User: What is the target?

Model: It is a DUF5615 domain-containing protein from an unclassified Nitrospira, possibly just one domain of it.

User: Here is the target sequence: MKFLLDAHLPRRLCTLLSERGHDAVHTLNLPTRNRTKDSVISQISVLEERVVVSKDSDFVYSHVLQGRPWKLLLIKTGNISAQDLIDLLGRHLSTIERVLQTHTLVEVDRSSVRPVI

And the starting design, an 80-residue minibinder: SNLEKLMKRKLKEIHEEFDEVIDYLALKIPDKEKIKRLRKIVKDSIEEFDALGPEAFSEASATALVNKILALIMKEMAKN

The predicted pose of the binder on its target:
């Protein structure tokens, strides 16, 4: 599965995804790095069929209203350390992959994976 | 006039955003002529939309323009 991680997520999360056989791009690896606009992230998501991973709920509105990003994994954990986030996603990754096959908006909090759309 | 100014500003933003997208694609696509064709798709699509005039401009039509450009880029990238 292909992923695009927004700039606020830890780079080590790309390492986890790659170790599990996924293709993960971090926004800091894009030409404009941390200045990359959400619209550009969303357009790349559509072009390359990459699930956007973000804590920013503004992507929900553009997904619903404009059909961009292509798919969204929304992190709804509140404040969480990089290690705890990596451990959390590592525990749920198989479920997340399954749900993303049939849903375009998936939320993850500290205890659950919730298909929304 | 105010609607026309808003449209021109939005079209400039769309063009700049697609230039960033194509800059990213250019890191991965060695075919410089394909990159030129992708930039031309963006430019031509925006010019065609602009020619419709400000009466055609809305949030919905701007959203449709972006989605059309994305579809055209995807089609061009799928060519051998």

Where does it sit?

Model: Its first and third helices lie against a largely helical site that includes target Val40, Gln43, Ile44, Leu47 and Glu48, with Pro31, Thr32 and Arg68 in loops. All structures and binding effects here are model predictions, so experiments might show something different. Each mutant alters the binder and is compared with the baseline, the best design so far.

User: What does threonine 63 to asparagine do? Thr63, in the third helix, rests against target Gln66.

Model: Predicted binding is stronger. Asn63 keeps that contact and adds a hydrogen bond to target Arg68, probably because its amide reaches farther than threonine's hydroxyl. This mutant becomes the baseline.

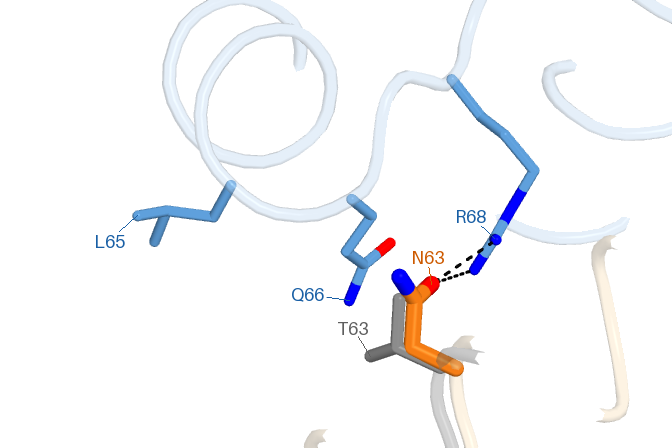
Threonine 63 to asparagine near target Gln66 and Arg68, with the old side chain gray, the new one orange and target residues blue. In every panel, a dashed line is a polar contact in that particular model; the description keeps to bonds found in a majority of the models.

User: What about glutamate 20 to tyrosine, leucine 27 to glutamate and leucine 70 to phenylalanine together?

Model: In the first helix, Glu20 hydrogen-bonds to target Thr32 and touches Val40, while Leu27 meets target Pro31. In the third, Leu70 lies against target Gln43, Val46 and Leu47. The mutant is far inferior by the score, with no reliable placement on the target. The rings may crowd the interface, but no single mutation can be blamed.

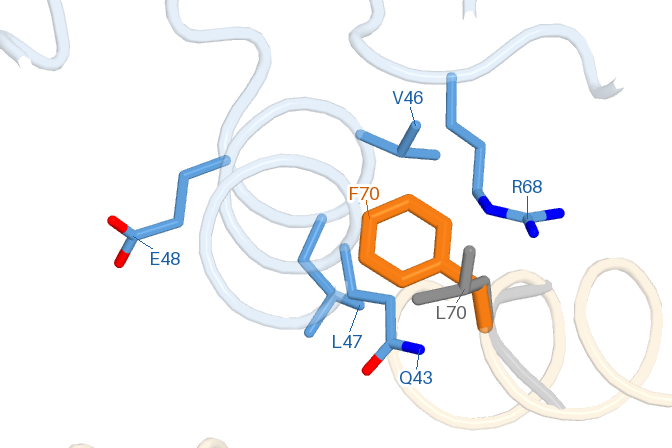
Leucine 70 to phenylalanine, overlaid on the baseline pose, near target Gln43, Val46 and Leu47.

User: And tyrosine 24 to glutamine? This first-helix residue covers target Leu30, Pro31, Ile44 and Glu48, and hydrogen-bonds to that glutamate.

Model: The predicted effect is strongly negative, and the binding position becomes uncertain. Glutamine can form hydrogen bonds, but likely cannot replace a broad ring on this mostly nonpolar patch.

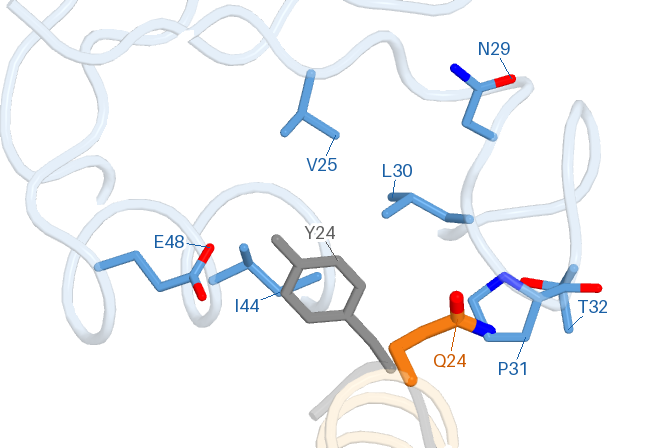
Tyrosine 24 to glutamine, overlaid on the baseline pose, near target Leu30, Pro31, Ile44 and Glu48.

User: How does leucine 70 to methionine fare, given leucine's contacts with target Gln43, Val46 and Leu47?

Model: Predicted binding is weaker. Met70 keeps those partners and reaches target Arg68, but binder Val66 leaves target Gln43, and binder Asn67 loses its hydrogen bond to the backbone of target Gln66. A flexible, unbranched chain may fit less snugly here.

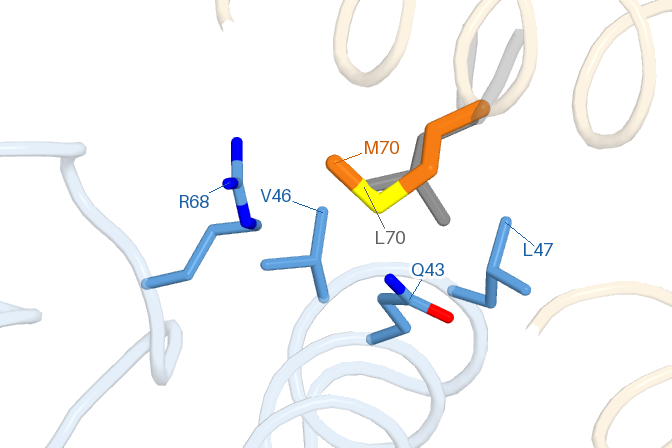
Leucine 70 to methionine beside target Gln43, Val46, Leu47 and Arg68.

User: Suppose leucine 70 to methionine comes with leucine 25 to tyrosine and lysine 28 to arginine.

Model: Leu70 has the same partners as before. In the first helix, Leu25 grazes target Leu47 and Glu48, and Lys28 forms a salt bridge with Glu48 near the like-charged target Arg50. This mutant is inferior by the score. Tyr25 leans on Glu48, Arg28 keeps both charge interactions, and Met70 again reaches target Arg68. Binder Asp23 gains target Pro31, but binder Val21, Asn63 and Val66 lose packing. Methionine could account for the decline, since it is unfavorable alone.

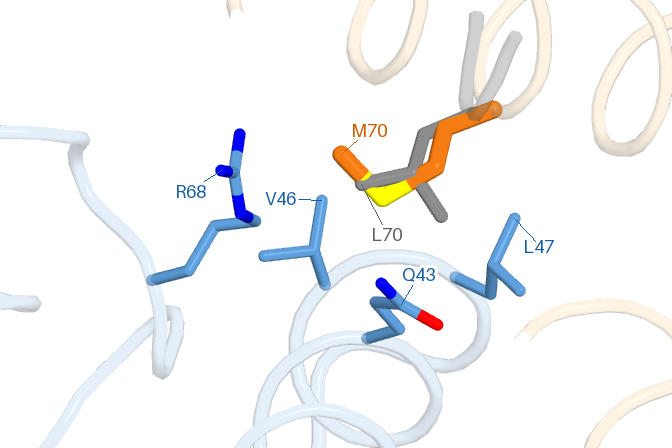
Leucine 70 to methionine in the combined mutant, with target Gln43, Val46, Leu47 and Arg68.

User: Take leucine 27 to valine, asparagine 63 to alanine and isoleucine 73 to lysine. These residues meet target Pro31, Gln66 with Arg68, and Leu47, respectively.

Model: Predicted binding is much weaker, and no dependable pose emerges. Alanine cannot hydrogen-bond through its side chain, and lysine brings charge to a nonpolar contact. Either might matter, as might the shorter valine.

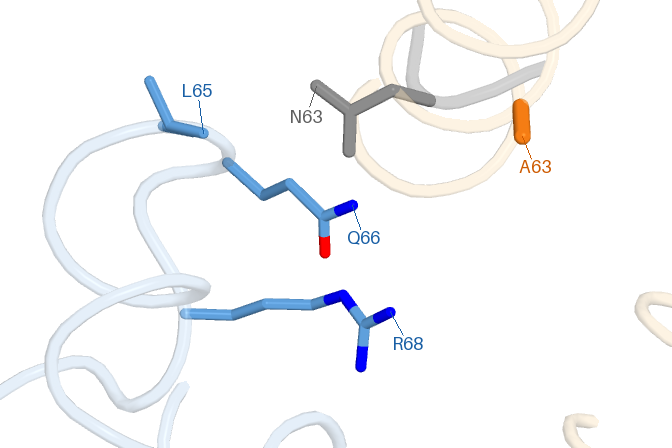
Asparagine 63 to alanine near target Leu65, Gln66 and Arg68.

User: What happens with valine 66 to isoleucine, asparagine 67 to isoleucine and leucine 70 to glutamate?

Model: All lie in the third helix. Val66 touches target Gln43 and Arg68, Asn67 hydrogen-bonds to Arg68 and the Gln66 backbone, and Leu70 covers target Gln43, Val46 and Leu47. The predicted effect is strongly negative. Both isoleucines only brush the target, and binder Asn63 loses its packing against target Gln66. Glu70 forms a salt bridge with Arg68 but leaves Val46. That bridge apparently cannot repay the lost hydrogen bonds and packing.

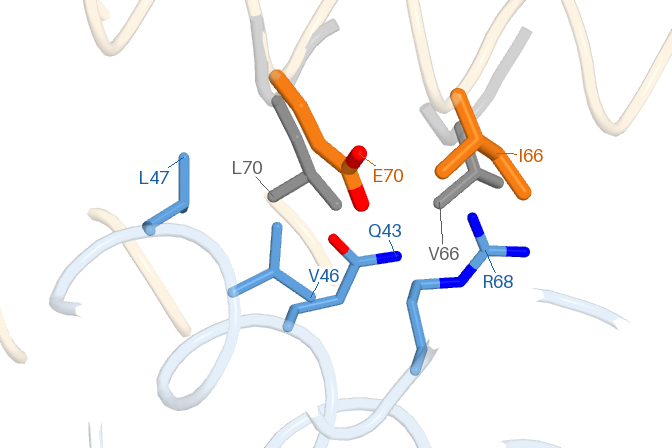
Leucine 70 to glutamate and valine 66 to isoleucine, with target Gln43, Val46, Leu47 and Arg68.

User: Consider lysine 28 to histidine, valine 66 to isoleucine and leucine 70 to alanine. Lys28 pairs with target Glu48, and the others flank target Gln43.

Model: By the score it is far inferior, and its placement is unresolved. Mostly neutral histidine would weaken the salt bridge and alanine would leave a gap, though their effects cannot be separated.

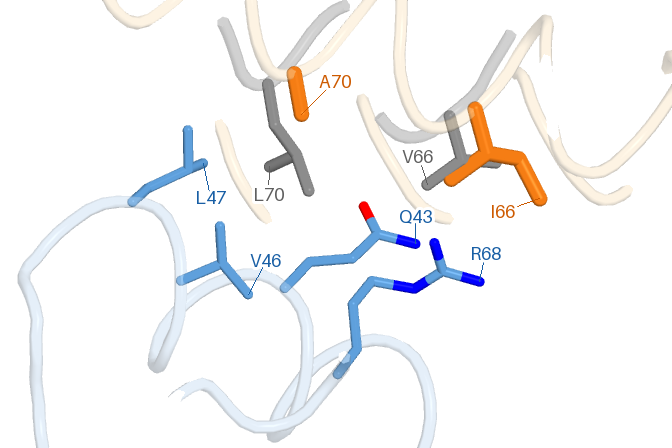
Leucine 70 to alanine and valine 66 to isoleucine near target Gln43, Leu47 and Arg68.

User: And valine 21 to methionine alone? Val21, in the first helix, sits against target Gln43 and Ile44.

Model: Predicted binding is much weaker. Met21 trades Ile44 for target Leu47, which binder Leu25 now also contacts. Meanwhile binder Leu70 loses Leu47 and binder Val66 loses target Gln43. The longer chain seems to intrude on the third helix's packing.

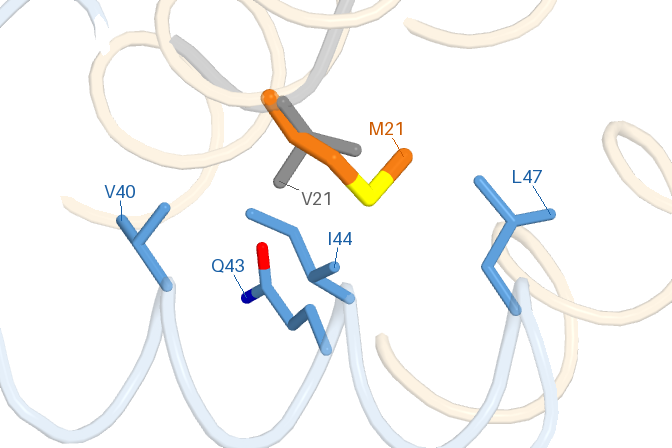
Valine 21 to methionine among target Val40, Gln43, Ile44 and Leu47.

User: What of phenylalanine 18 to leucine, valine 21 to lysine and leucine 70 to proline? All currently touch target Gln43, among other contacts.

Model: The predicted effect is strongly negative, with no trustworthy pose. Proline tends to disrupt helices, and lysine may bury a long, charged chain, but the individual costs are unknown.

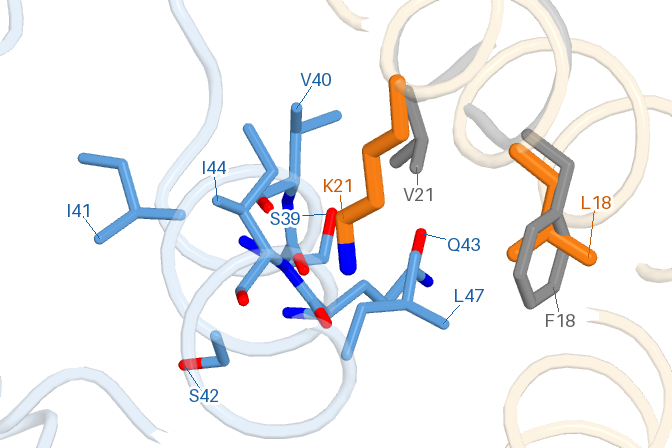
Valine 21 to lysine and phenylalanine 18 to leucine, overlaid on the baseline pose, near target Val40, Gln43 and Ile44.

User: How about tyrosine 24 to leucine, where the ring spans target Leu30, Pro31, Ile44 and Glu48?

Model: This is far inferior by the score. Leu24 retains Pro31 and Ile44 but loses Leu30 and Glu48, hydrogen bond included. Binder Val21 and Val66 also lose packing. Taken with the glutamine result, this suggests the patch needs both tyrosine's breadth and its polar tip.

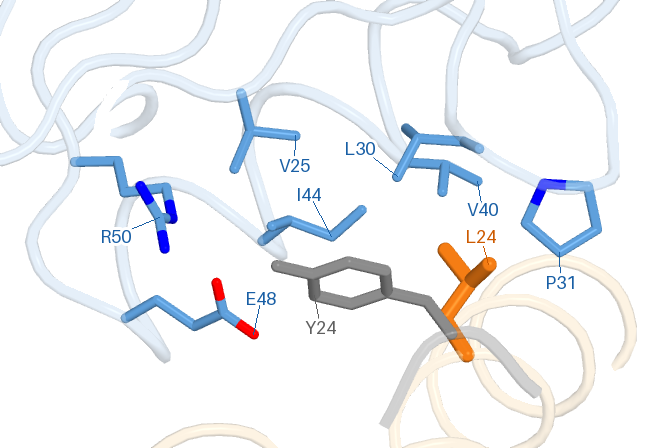
Tyrosine 24 to leucine near target Leu30, Pro31, Ile44 and Glu48.

User: Does valine 66 to threonine matter? Val66 contacts target Gln43 and Arg68.

Model: Predicted binding is essentially unchanged. Thr66 keeps both partners, probably because it has nearly valine's shape. The baseline retains valine.

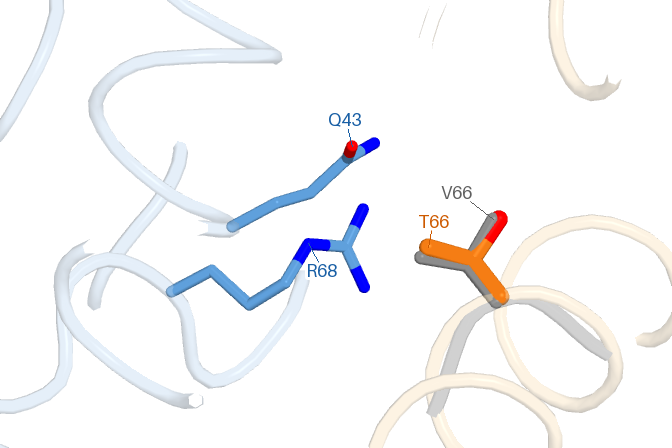
Valine 66 to threonine beside target Gln43 and Arg68.

User: And glutamate 17 to tyrosine? In the first helix, Glu17 hydrogen-bonds to target Ser39 and Gln43 and rests on Val40.

Model: Predicted binding is much weaker, and the binder has no well-defined position. A bulky, neutral ring probably cannot reproduce the carboxylate's hydrogen bonds.

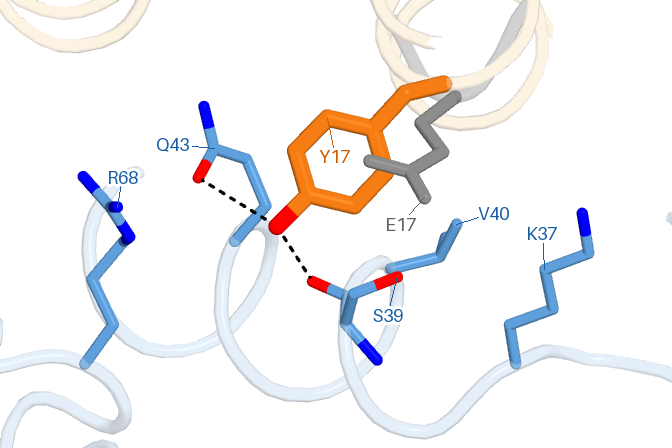
Glutamate 17 to tyrosine near target Lys37, Ser39, Val40 and Gln43.

User: What does leucine 70 to lysine do to the contact with target Gln43, Val46 and Leu47?

Model: The predicted effect is strongly negative, leaving the pose in doubt. Lysine would put a positive charge on a largely nonpolar patch near target Arg68, a likely mismatch.

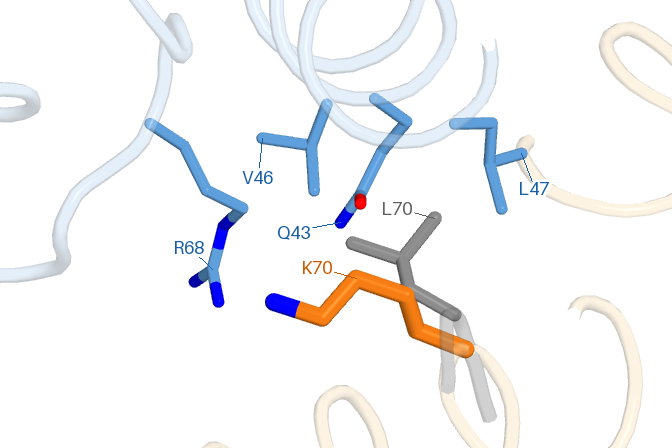
Leucine 70 to lysine near target Val46, Leu47 and Arg68.

User: And leucine 70 to isoleucine, against those same target residues?

Model: The two are about level by the score, so leucine stays. Ile70 keeps all of leucine's partners. Binder Asp23 and Leu25 gain contact with target Pro31 and Leu47, respectively, while binder Asn67 loses its hydrogen bond to the target backbone. A branched, nonpolar chain of this size appears to be what counts.

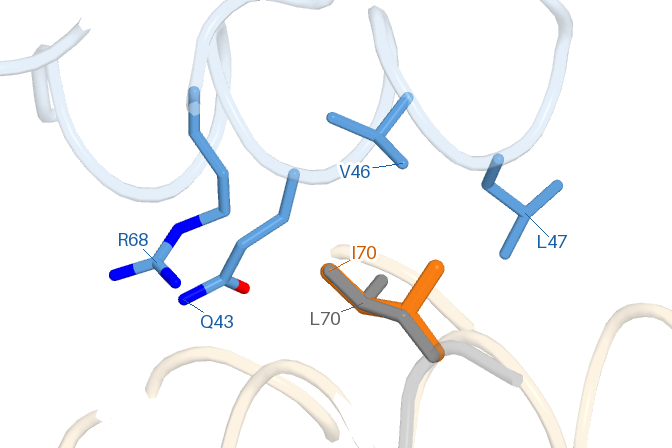
Leucine 70 to isoleucine beside target Gln43, Val46 and Leu47.

User: What about leucine 6 to arginine, glutamate 20 to isoleucine and valine 21 to threonine?

Model: All are in the first helix. Leu6 has no lasting target contact, Glu20 hydrogen-bonds to target Thr32 and touches Val40, and Val21 meets target Gln43 and Ile44. The mutant is superior by the score and becomes the baseline.

Arg6 stays clear of the target, Ile20 packs against Thr32 and Val40, and Thr21 gives up Ile44 but hydrogen-bonds to Gln43. Binder Glu17 gains a salt bridge with target Lys37, while binder Leu27 and Val66 lose target Pro31 and Gln43, respectively. The new polar contacts and isoleucine's packing plausibly help, but no mutation can be credited alone.

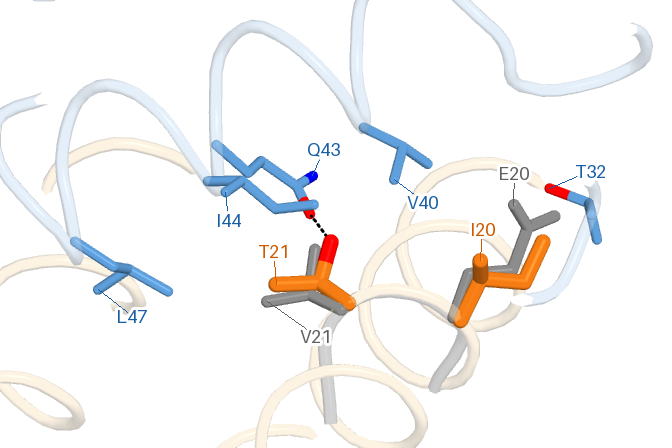
Valine 21 to threonine and glutamate 20 to isoleucine, with target Thr32, Val40, Gln43 and Ile44.

User: On that baseline, what does valine 66 to isoleucine do? Val66 now touches only target Arg68.

Model: The predicted effect is neutral, and valine stays. Ile66 makes the same contact, so its extra carbon seems to add little. It is thus unlikely to explain the declines of the earlier mutants containing it, although their baseline differs.

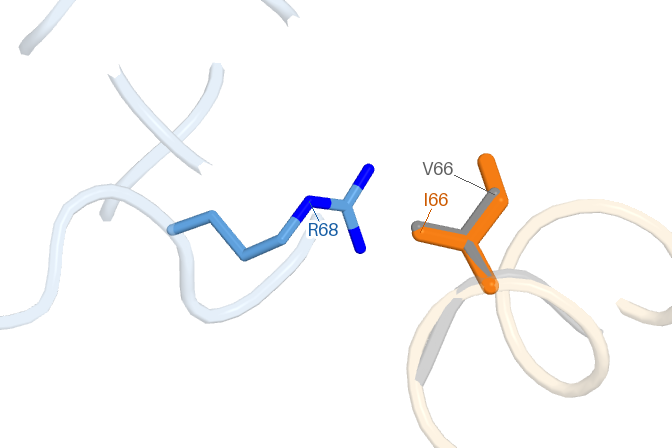
Valine 66 to isoleucine beside target Arg68.

User: And glutamate 17 to aspartate, valine 66 to tyrosine and leucine 70 to alanine?

Model: Glu17 engages target Lys37, Ser39 and Val40, Val66 touches target Arg68, and Leu70 now contacts target Gln43, Val46, Leu47 and Arg68. Predicted binding is much weaker. Asp17 keeps glutamate's partners, and Tyr66 adds hydrogen bonds to Gln43 and the Ser39 backbone. However, Ala70 only skims Leu47, and binder Asn67 loses its bond to the target backbone. The gap at position 70 is a plausible cause, though it is not isolated.

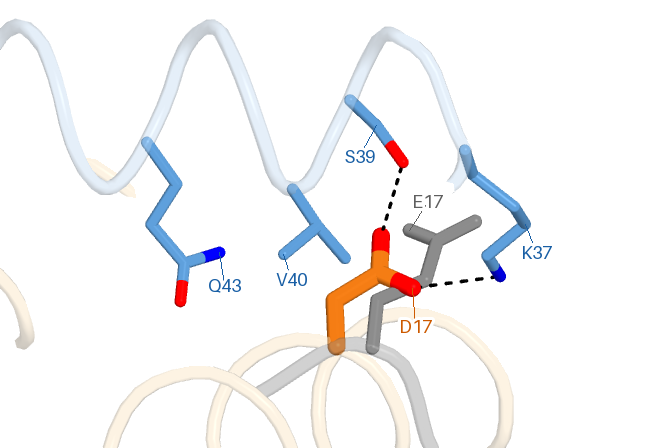
Glutamate 17 to aspartate near target Lys37, Ser39, Val40 and Gln43.

User: Which design is best overall?

Model: The one carrying leucine 6 to arginine, glutamate 20 to isoleucine, valine 21 to threonine and threonine 63 to asparagine. It is far superior to the start by the score, and its interface is predicted with confidence.

Its sequence is: SNLEKRMKRKLKEIHEEFDITIDYLALKIPDKEKIKRLRKIVKDSIEEFDALGPEAFSEASANALVNKILALIMKEMAKN

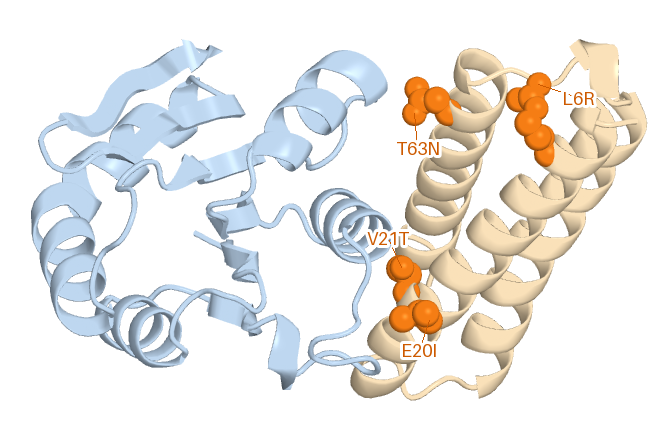
The whole final complex, with the target pale blue, the binder pale orange and side chains that differ from the start as orange spheres.

User: So what does this target want from a binder?

Model: On the binder's first helix, the predictions favor tyrosine at 24, covering target Leu30, Pro31 and Ile44 and bonding to Glu48. They favor an acidic residue at 17, facing target Lys37 and Ser39, and a small one at 21, beside target Gln43. Ile20 and Thr21 are supported only jointly, along with Arg6.

On the third helix, they favor leucine or isoleucine at 70, against target Val46 and Leu47, and asparagine at 63, bonding to target Arg68. Position 66 accepts valine, threonine or isoleucine. Binder Phe18, Lys28, Asn67, Ile73 and Met74 complete the interface, but none is tested alone.

The predictions argue against glutamine or leucine at 24, tyrosine at 17, long chains at 21, and lysine or methionine at 70. Every combination that makes position 70 acidic, tiny, aromatic or proline also fares poorly, even when it adds a salt bridge or hydrogen bonds.